Editing a minibinder against a CENP-V/GFA domain protein

The starting design is a helical, 64-residue minibinder that rests its second, third and fourth helices against a CENP-V/GFA domain-containing protein from Pseudomonadota. Every structure and binding outcome here comes from computer prediction, not measurement.

Target: MSSNREYRGRCLCGAITYKVTGTPKIVAHCHCEDCQRLSGTGHLPGAMYSVDQFQLDGEYGEYKLISENDTEVTRIFCRNCGSPILGKNSGMPGFVTITLGTLDDSTEFEPEVVIFSRNKKKWDVMSDSLMVFATQPDWNPKDESA

Starting design: MSKEEIFEEILDVAKKKGREEDAEKLLEQAKKNPGLSMDSKLRIMIVMLFFNSPDAAELFKLLS

Modelled complex:
């Protein structure tokens, strides 16, 4: 990825569009139960960007919840078609995580890490080459033994 | 800064936060994934060690 490259995305119906610029801070697969329910799939692949790398147009819905680490998570989605667009976590202020599936062209995005693998479904087959964590960022080695 | 210098800065911040042992274990886990680039390993370390901390944003500024 180039530091000047733009990547655009949209919801299914096109009512929401967005742009990210440059290299994401991290690209990850998240298997937590909230991500499974949000996506309707086994995991949610996302790319985290600084807010200054990100622009969004259109009317969106918000859903807020408190994570198990007592952080506020905000999910942004299209009110018309339901597409999950991005998330924010108060534990990483100033960052957004866009959903890879909403990018117009995601082929340059390569997930580097798997988080919440303790919730991974067996039918959701994945590569063995990624770094895997049983739980979320703010990782504690004791969590890997669970 | 070079990747090596950024790596040392990550370790210094981890030590100041009392996370040196966690950082060492994370590095040991990263060695088991030789296909990951040094750049990816640095970014993973920043996120995994400094969630809920302003240090993550500051350290990401060092990566180009």
């Amino acid at each position: 990825m180039s530091s000047n490259r733009e990547y655009r995305g949209r919801c299914l119906c096109g009512a929401i569009t967005y742009k990210v610029t440059g290299t994401p801070k991290i690209v990850a697969h998240c298997h937590c139960e909230d991500c499974q329910r949000l996506s309707g799939t086994g995991h949610l692949p996302g790319a985290m960007y600084s807010v200054d790398q990100f622009q969004l147009d259109g009317e969106y819905g918000e859903y807020k919840l408190i994570s198990e680490n007592d952080t506020e998570v905000t999910r942004i989605f299209c009110r018309n078609c339901g597409s999950p667009i991005l998330g924010k976590n108060s534990g990483m202020p100033g960052f957004v995580t866009i959903t890879l599936g909403t990018l117009d062209d995601s082929t340059e995005f390569e997930p580097e890490v798997v988080i919440f693998s303790r919730n991974k479904k067996k039918w959701d087959v994945m590569s063995d080459s990624l770094m895997v964590f049983a739980t979320q960022p703010d990782w504690n080695p004791k969590d890997e033994s669970a | 800064m070079s990747k090596e210098e950024i790596f040392e800065e990550i370790l210094d911040v981890a030590k100041k936060k009392g996370r040196e042992e966690d950082a060492e274990k994370l590095l040991e886990q990263a060695k088991k994934n030789p296909g990951l680039s040094m750049d990816s390993k640095l970014r993973i370390m920043i996120v995994m060690l400094f969630f809920n901390s302003p240090d993550a944003a500051e350290l990401f500024k060092l990566l180009s």

The binder's helix 2 lies along target Met131, Phe133, Trp139 and Pro141, with its Arg19 forming a salt bridge to target Asp138. Helix 3 meets target Ile26, Glu112 and Pro137, while the following loop and helix 4 reach target Met92 and Phe95. Each round edits the template, meaning the best binder so far, and is judged against it.

Does changing phenylalanine 51 to alanine weaken the binder's hold? Yes, the predicted hold is reduced. From the loop after helix 3, the ring packs against target Thr71, Asn89, Gly91, Met92, Pro137 and Asp138. Alanine only grazes Gly91 and Met92, probably leaving too much of this site empty.

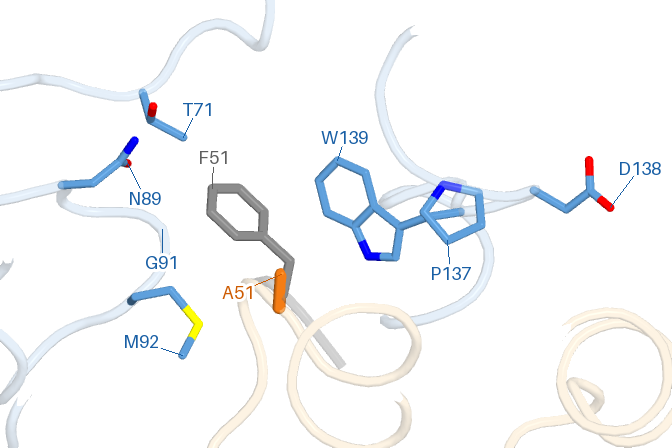
Phenylalanine 51 to alanine near target Asn89, Met92 and Pro137, with the old side chain gray, the new one orange and target residues blue. In every panel, a dashed line is a polar contact in that particular model; the text follows the consensus of the predictions, so the two can differ.

Good or bad for binding: leucine 26 to tyrosine with asparagine 52 to tryptophan? Bad, by prediction. In helix 2, leucine touches target Phe133 and Trp139, but tyrosine keeps only Phe133. In the loop, tryptophan trades a backbone hydrogen bond with target Gly91 for packing on Asn89 and Met92. The binder shifts, and neither edit can be blamed alone.

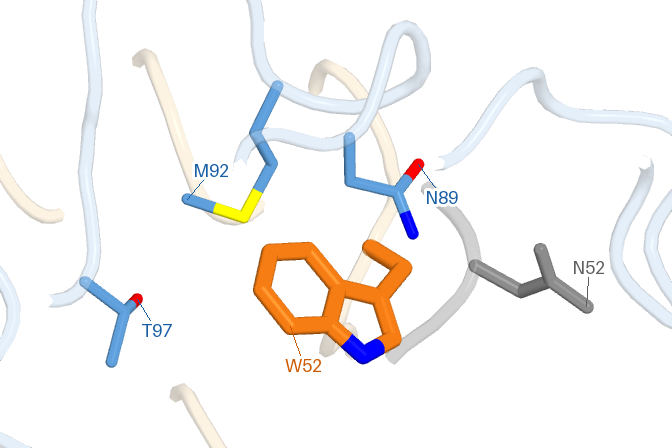
Asparagine 52 to tryptophan near target Asn89 and Met92, with the old binder laid onto the new pose.

With serine 40 changed to arginine and asparagine 52 to serine, would the binder lose grip? Yes, its modelled grip loosens. On helix 3, arginine replaces a hydrogen bond to target Glu112 with a salt bridge. The new Ser52 bonds to target Asn69 instead of Gly91. The binder shifts again, and helix 2 leaves target Pro141, which may outweigh the charge pairing.

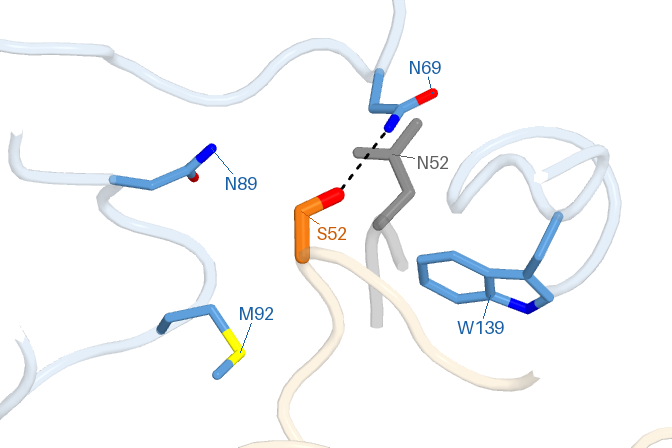
Asparagine 52 to serine near target Asn69 and Met92, with the old binder laid onto the new pose.

Does changing asparagine 33 to histidine weaken the hold? No, the predicted hold is about the same. This loop residue keeps its contact with target Met131, adding packing on Leu130 and a hydrogen bond to the Ser129 backbone. The additions bring no clear benefit, and the template stands.

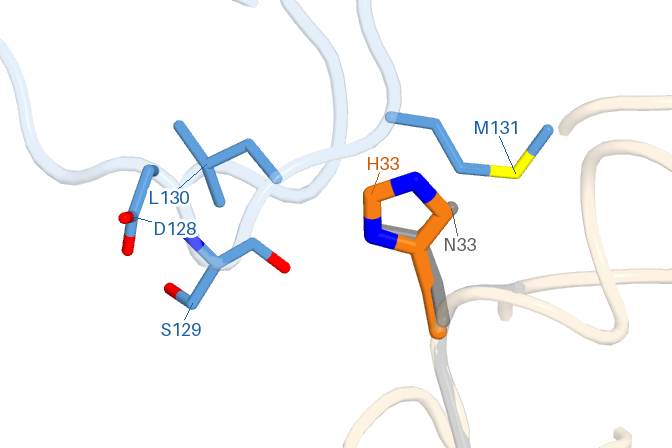
Asparagine 33 to histidine beside target Ser129, Leu130 and Met131.

Is leucine 26 to glycine good or bad for binding? Very bad, in the prediction. Glycine has no side chain to cover target Phe133 and Trp139, and it may also destabilize helix 2. Nearby, binder Arg19 and Asp22 lose their links to target Asp138, Trp139 and Pro141.

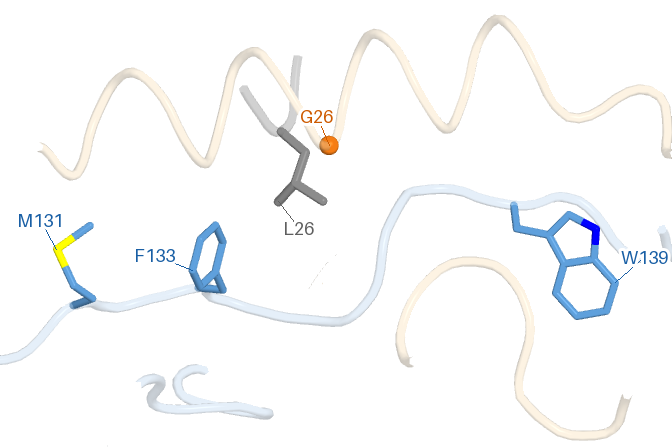
Leucine 26 to glycine facing target Met131, Phe133 and Trp139.

Would changing leucine 26 to phenylalanine cost grip? No, the computed grip barely changes, so leucine stays. The ring keeps target Phe133 and exchanges Trp139 for Met131. Binder Arg19 and Asp22 lose the same links as with glycine, suggesting that hydrophobic bulk at position 26 matters more than those links do.

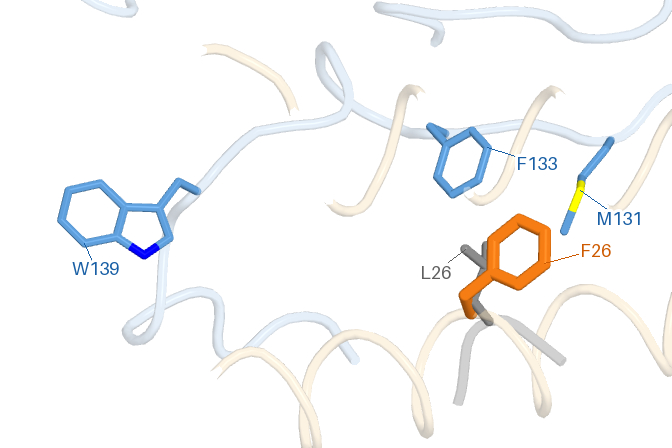
Leucine 26 to phenylalanine facing target Met131, Phe133 and Trp139.

Does changing methionine 48 to arginine reduce the hold? Yes, the modelled hold weakens. This helix 3 methionine packs on target Phe133, Pro137 and Trp139, and its backbone bonds to those of Asp138 and Trp139. Arginine bonds to the target backbone at Thr135 and Gln136 instead, and loses Trp139. A charge probably suits this nonpolar site poorly.

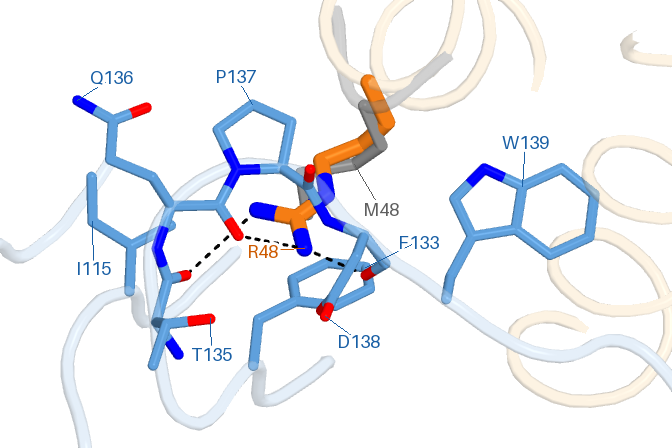
Methionine 48 to arginine near target Phe133, Thr135, Gln136 and Trp139.

Good or bad: methionine 48 to glutamine with phenylalanine 60 to tyrosine? Bad for predicted binding. Glutamine keeps only target Phe133 and loses the backbone bonds. On helix 4, tyrosine retains the ring's contacts with target Lys25, Met48 and Phe95, and adds Met92. The polar glutamine is the likelier cause, though it is not tested alone.

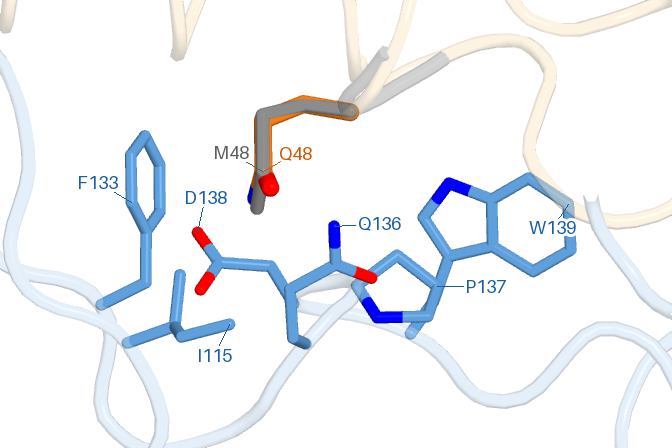
Methionine 48 to glutamine near target Phe133, Pro137 and Trp139.

If isoleucine 44 became methionine and phenylalanine 51 became lysine, would grip suffer? Yes, the predicted grip is far looser, and the binder finds no reliable placement. In the template, helix 3's isoleucine sits against target Ile26, Glu112, Val113, Met131 and Phe133. Both edits disturb well-packed positions, but there are no trustworthy new contacts to separate their effects.

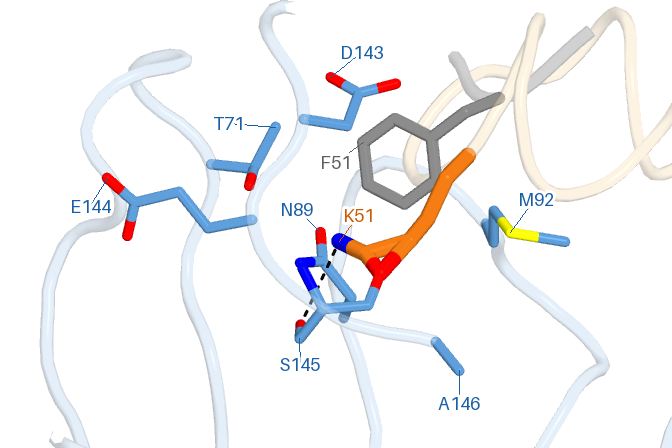
Phenylalanine 51 to lysine, drawn with target Thr71, Asn89, Met92 and Asp143.

Does changing aspartate 22 to arginine and phenylalanine 51 to lysine weaken the hold? Yes, the computed hold is greatly reduced. On helix 2, arginine leaves target Pro141 for Trp139 and a salt bridge with Asp143. Lysine abandons the ring's whole site and touches only target Trp139. Together with the alanine result, this suggests that position 51 needs a large nonpolar group.

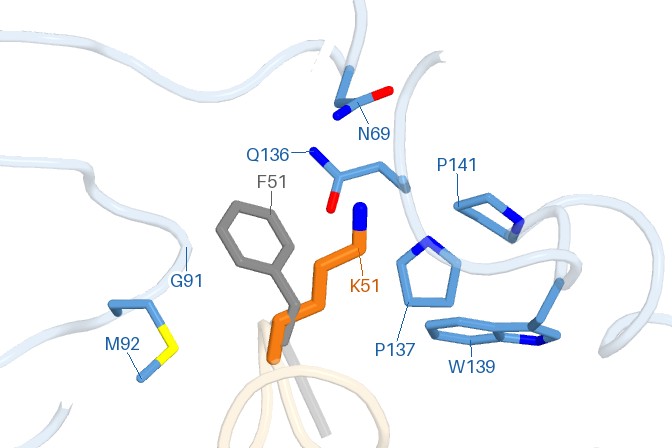
Phenylalanine 51 to lysine near target Met92, Pro137 and Trp139.

Good or bad for binding: aspartate 22 to arginine with isoleucine 44 to valine? Bad, the prediction says. Arginine pairs with target Asp138, while binder Arg19 loses that salt bridge, so the two may compete. The shorter valine keeps only target Ile26 and Met131. Either edit could be responsible.

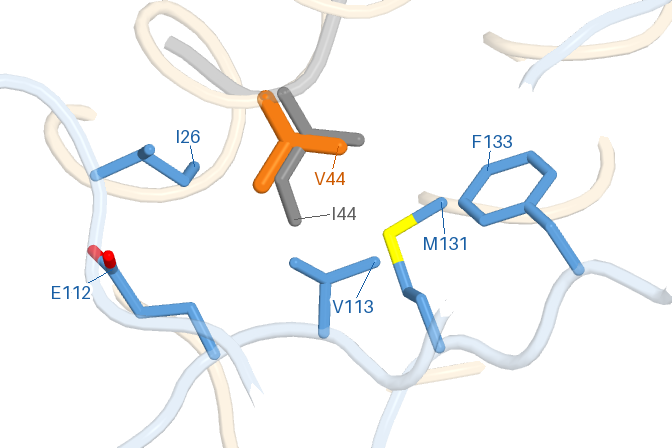
Isoleucine 44 to valine near target Ile26, Met131 and Phe133.

Would changing valine 47 to phenylalanine loosen the grip? No, the predicted grip tightens, and this variant becomes the template. On helix 3, the ring keeps valine's contacts with target Ile26 and Pro137 and also reaches target Met48. It probably fills nonpolar space that valine leaves open, even though binder Phe51 loses touch with target Thr71.

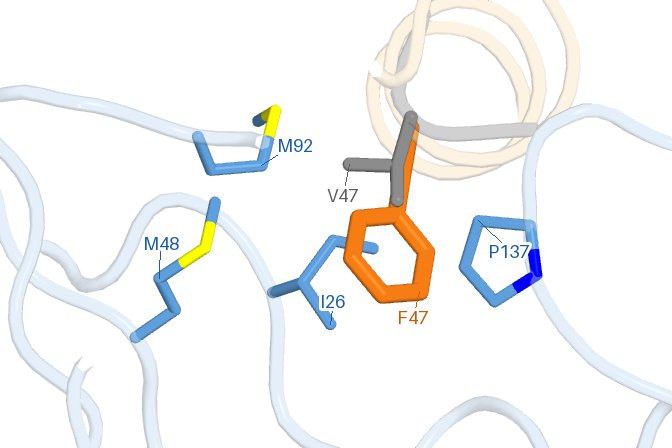
Valine 47 to phenylalanine among target Ile26, Met48 and Pro137.

In this template, does changing isoleucine 44 to valine reduce the hold? No, the modelled hold is essentially unaffected, and isoleucine stays. Valine keeps target Glu112, Val113, Met131 and Phe133, and adds Ile26. That casts suspicion on Arg22 in the earlier pairing, although the template has changed since then.

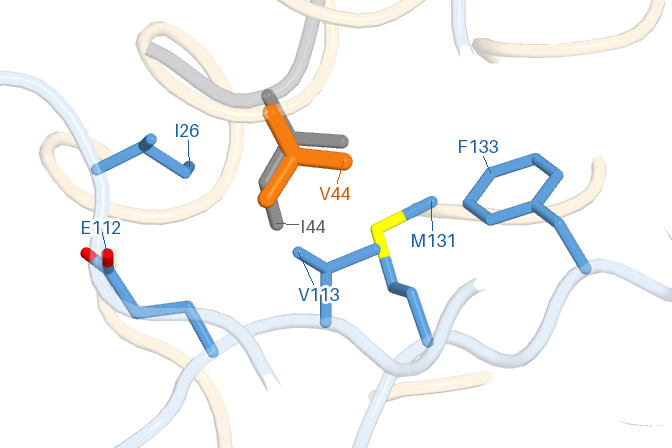
Isoleucine 44 to valine near target Ile26, Glu112, Val113 and Phe133.

Is leucine 36 to glutamate good or bad? Bad for computed binding. In the loop before helix 3, leucine packs on target Glu112 and Met131. Glutamate touches Leu130 and bonds to the Met131 backbone, but gives up packing on Met131 and sits against Glu112, where like charges probably repel.

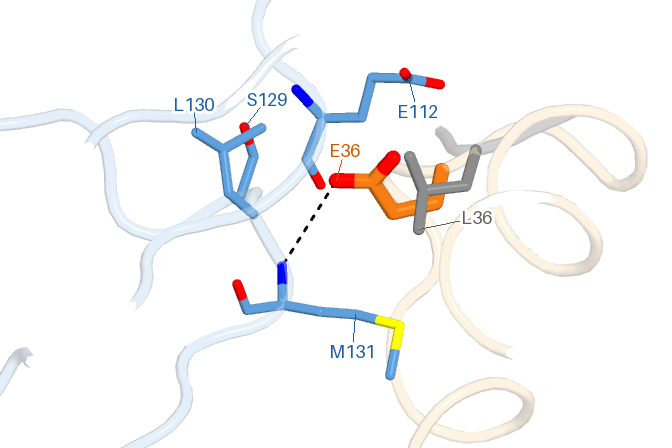
Leucine 36 to glutamate near target Glu112, Leu130 and Met131.

With lysine 31 changed to arginine and phenylalanine 47 to valine, would the binder lose grip? Yes, its predicted grip loosens. Position 31, on helix 2, makes no lasting target contact either way. Valine gives up target Met48, reversing the earlier gain, so the missing ring is the likely cause.

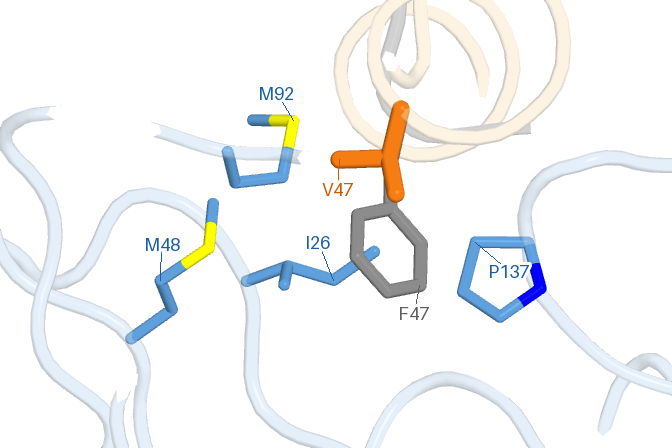
Phenylalanine 47 to valine among target Ile26, Met48 and Pro137.

Does changing glutamate 21 to aspartate and lysine 25 to alanine weaken the hold? No, the predicted hold becomes firmer, and both helix 2 edits enter the template. Position 21 has no steady contact before or after, and alanine touches target Trp139 and Pro141 just as lysine does. Elsewhere, binder Leu26 gains target Met131 and binder Arg43 bonds to the target Pro24 backbone, while binder Leu36 leaves target Glu112. These small changes do not clearly explain the gain, and neither edit can be credited alone.

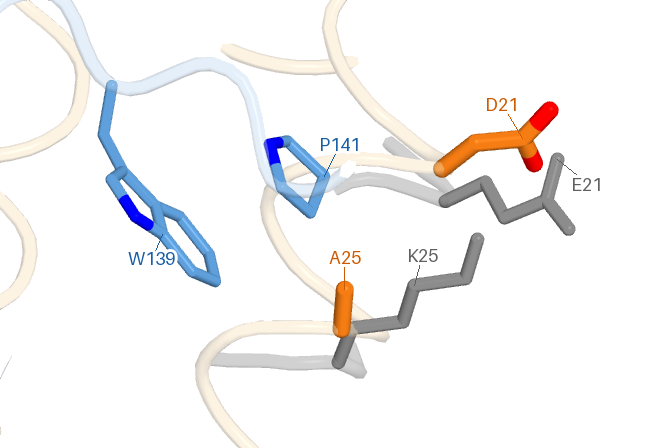
Lysine 25 to alanine and glutamate 21 to aspartate, with target Trp139 and Pro141.

This template is the best design overall, carrying valine 47 to phenylalanine, glutamate 21 to aspartate and lysine 25 to alanine. It is predicted to bind far better than the start, with a confidently modelled interface.

Final design: MSKEEIFEEILDVAKKKGREDDAEALLEQAKKNPGLSMDSKLRIMIFMLFFNSPDAAELFKLLS

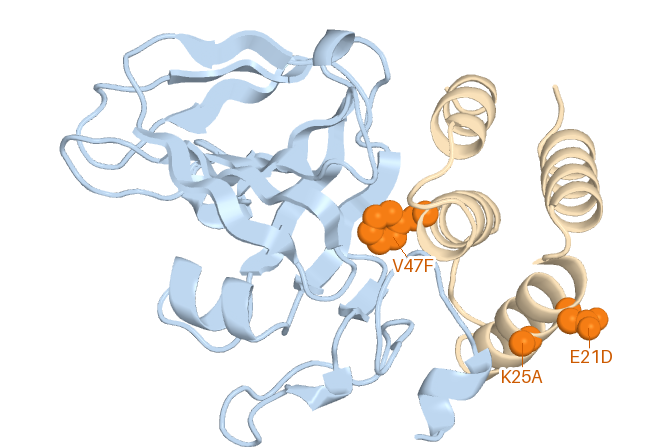
The final complex, with the target pale blue, the binder pale orange and side chains that differ from the start as orange spheres.

Against this target, the predictions favor well-filled nonpolar contacts. On the binder, that means phenylalanine at 47 against target Ile26, Met48 and Pro137, methionine at 48 against target Phe133 and Trp139, and phenylalanine at 51 between target Met92 and Pro137. Binder position 26 takes leucine or phenylalanine over target Phe133, position 44 takes isoleucine or valine in the Phe47 template, and position 36 does better with leucine than glutamate. Binder Asp21 and Ala25 are favored as a pair.

The predictions argue against stripping the side chain at binder position 26 or 51, placing a charged or polar one at 48 or 51, and setting an acid beside target Glu112. Replacing binder Asp22 or Asn52 is also suspect, though tested only in combination. New salt bridges and hydrogen bonds do not by themselves signal better predicted binding, especially when packing is lost to make them.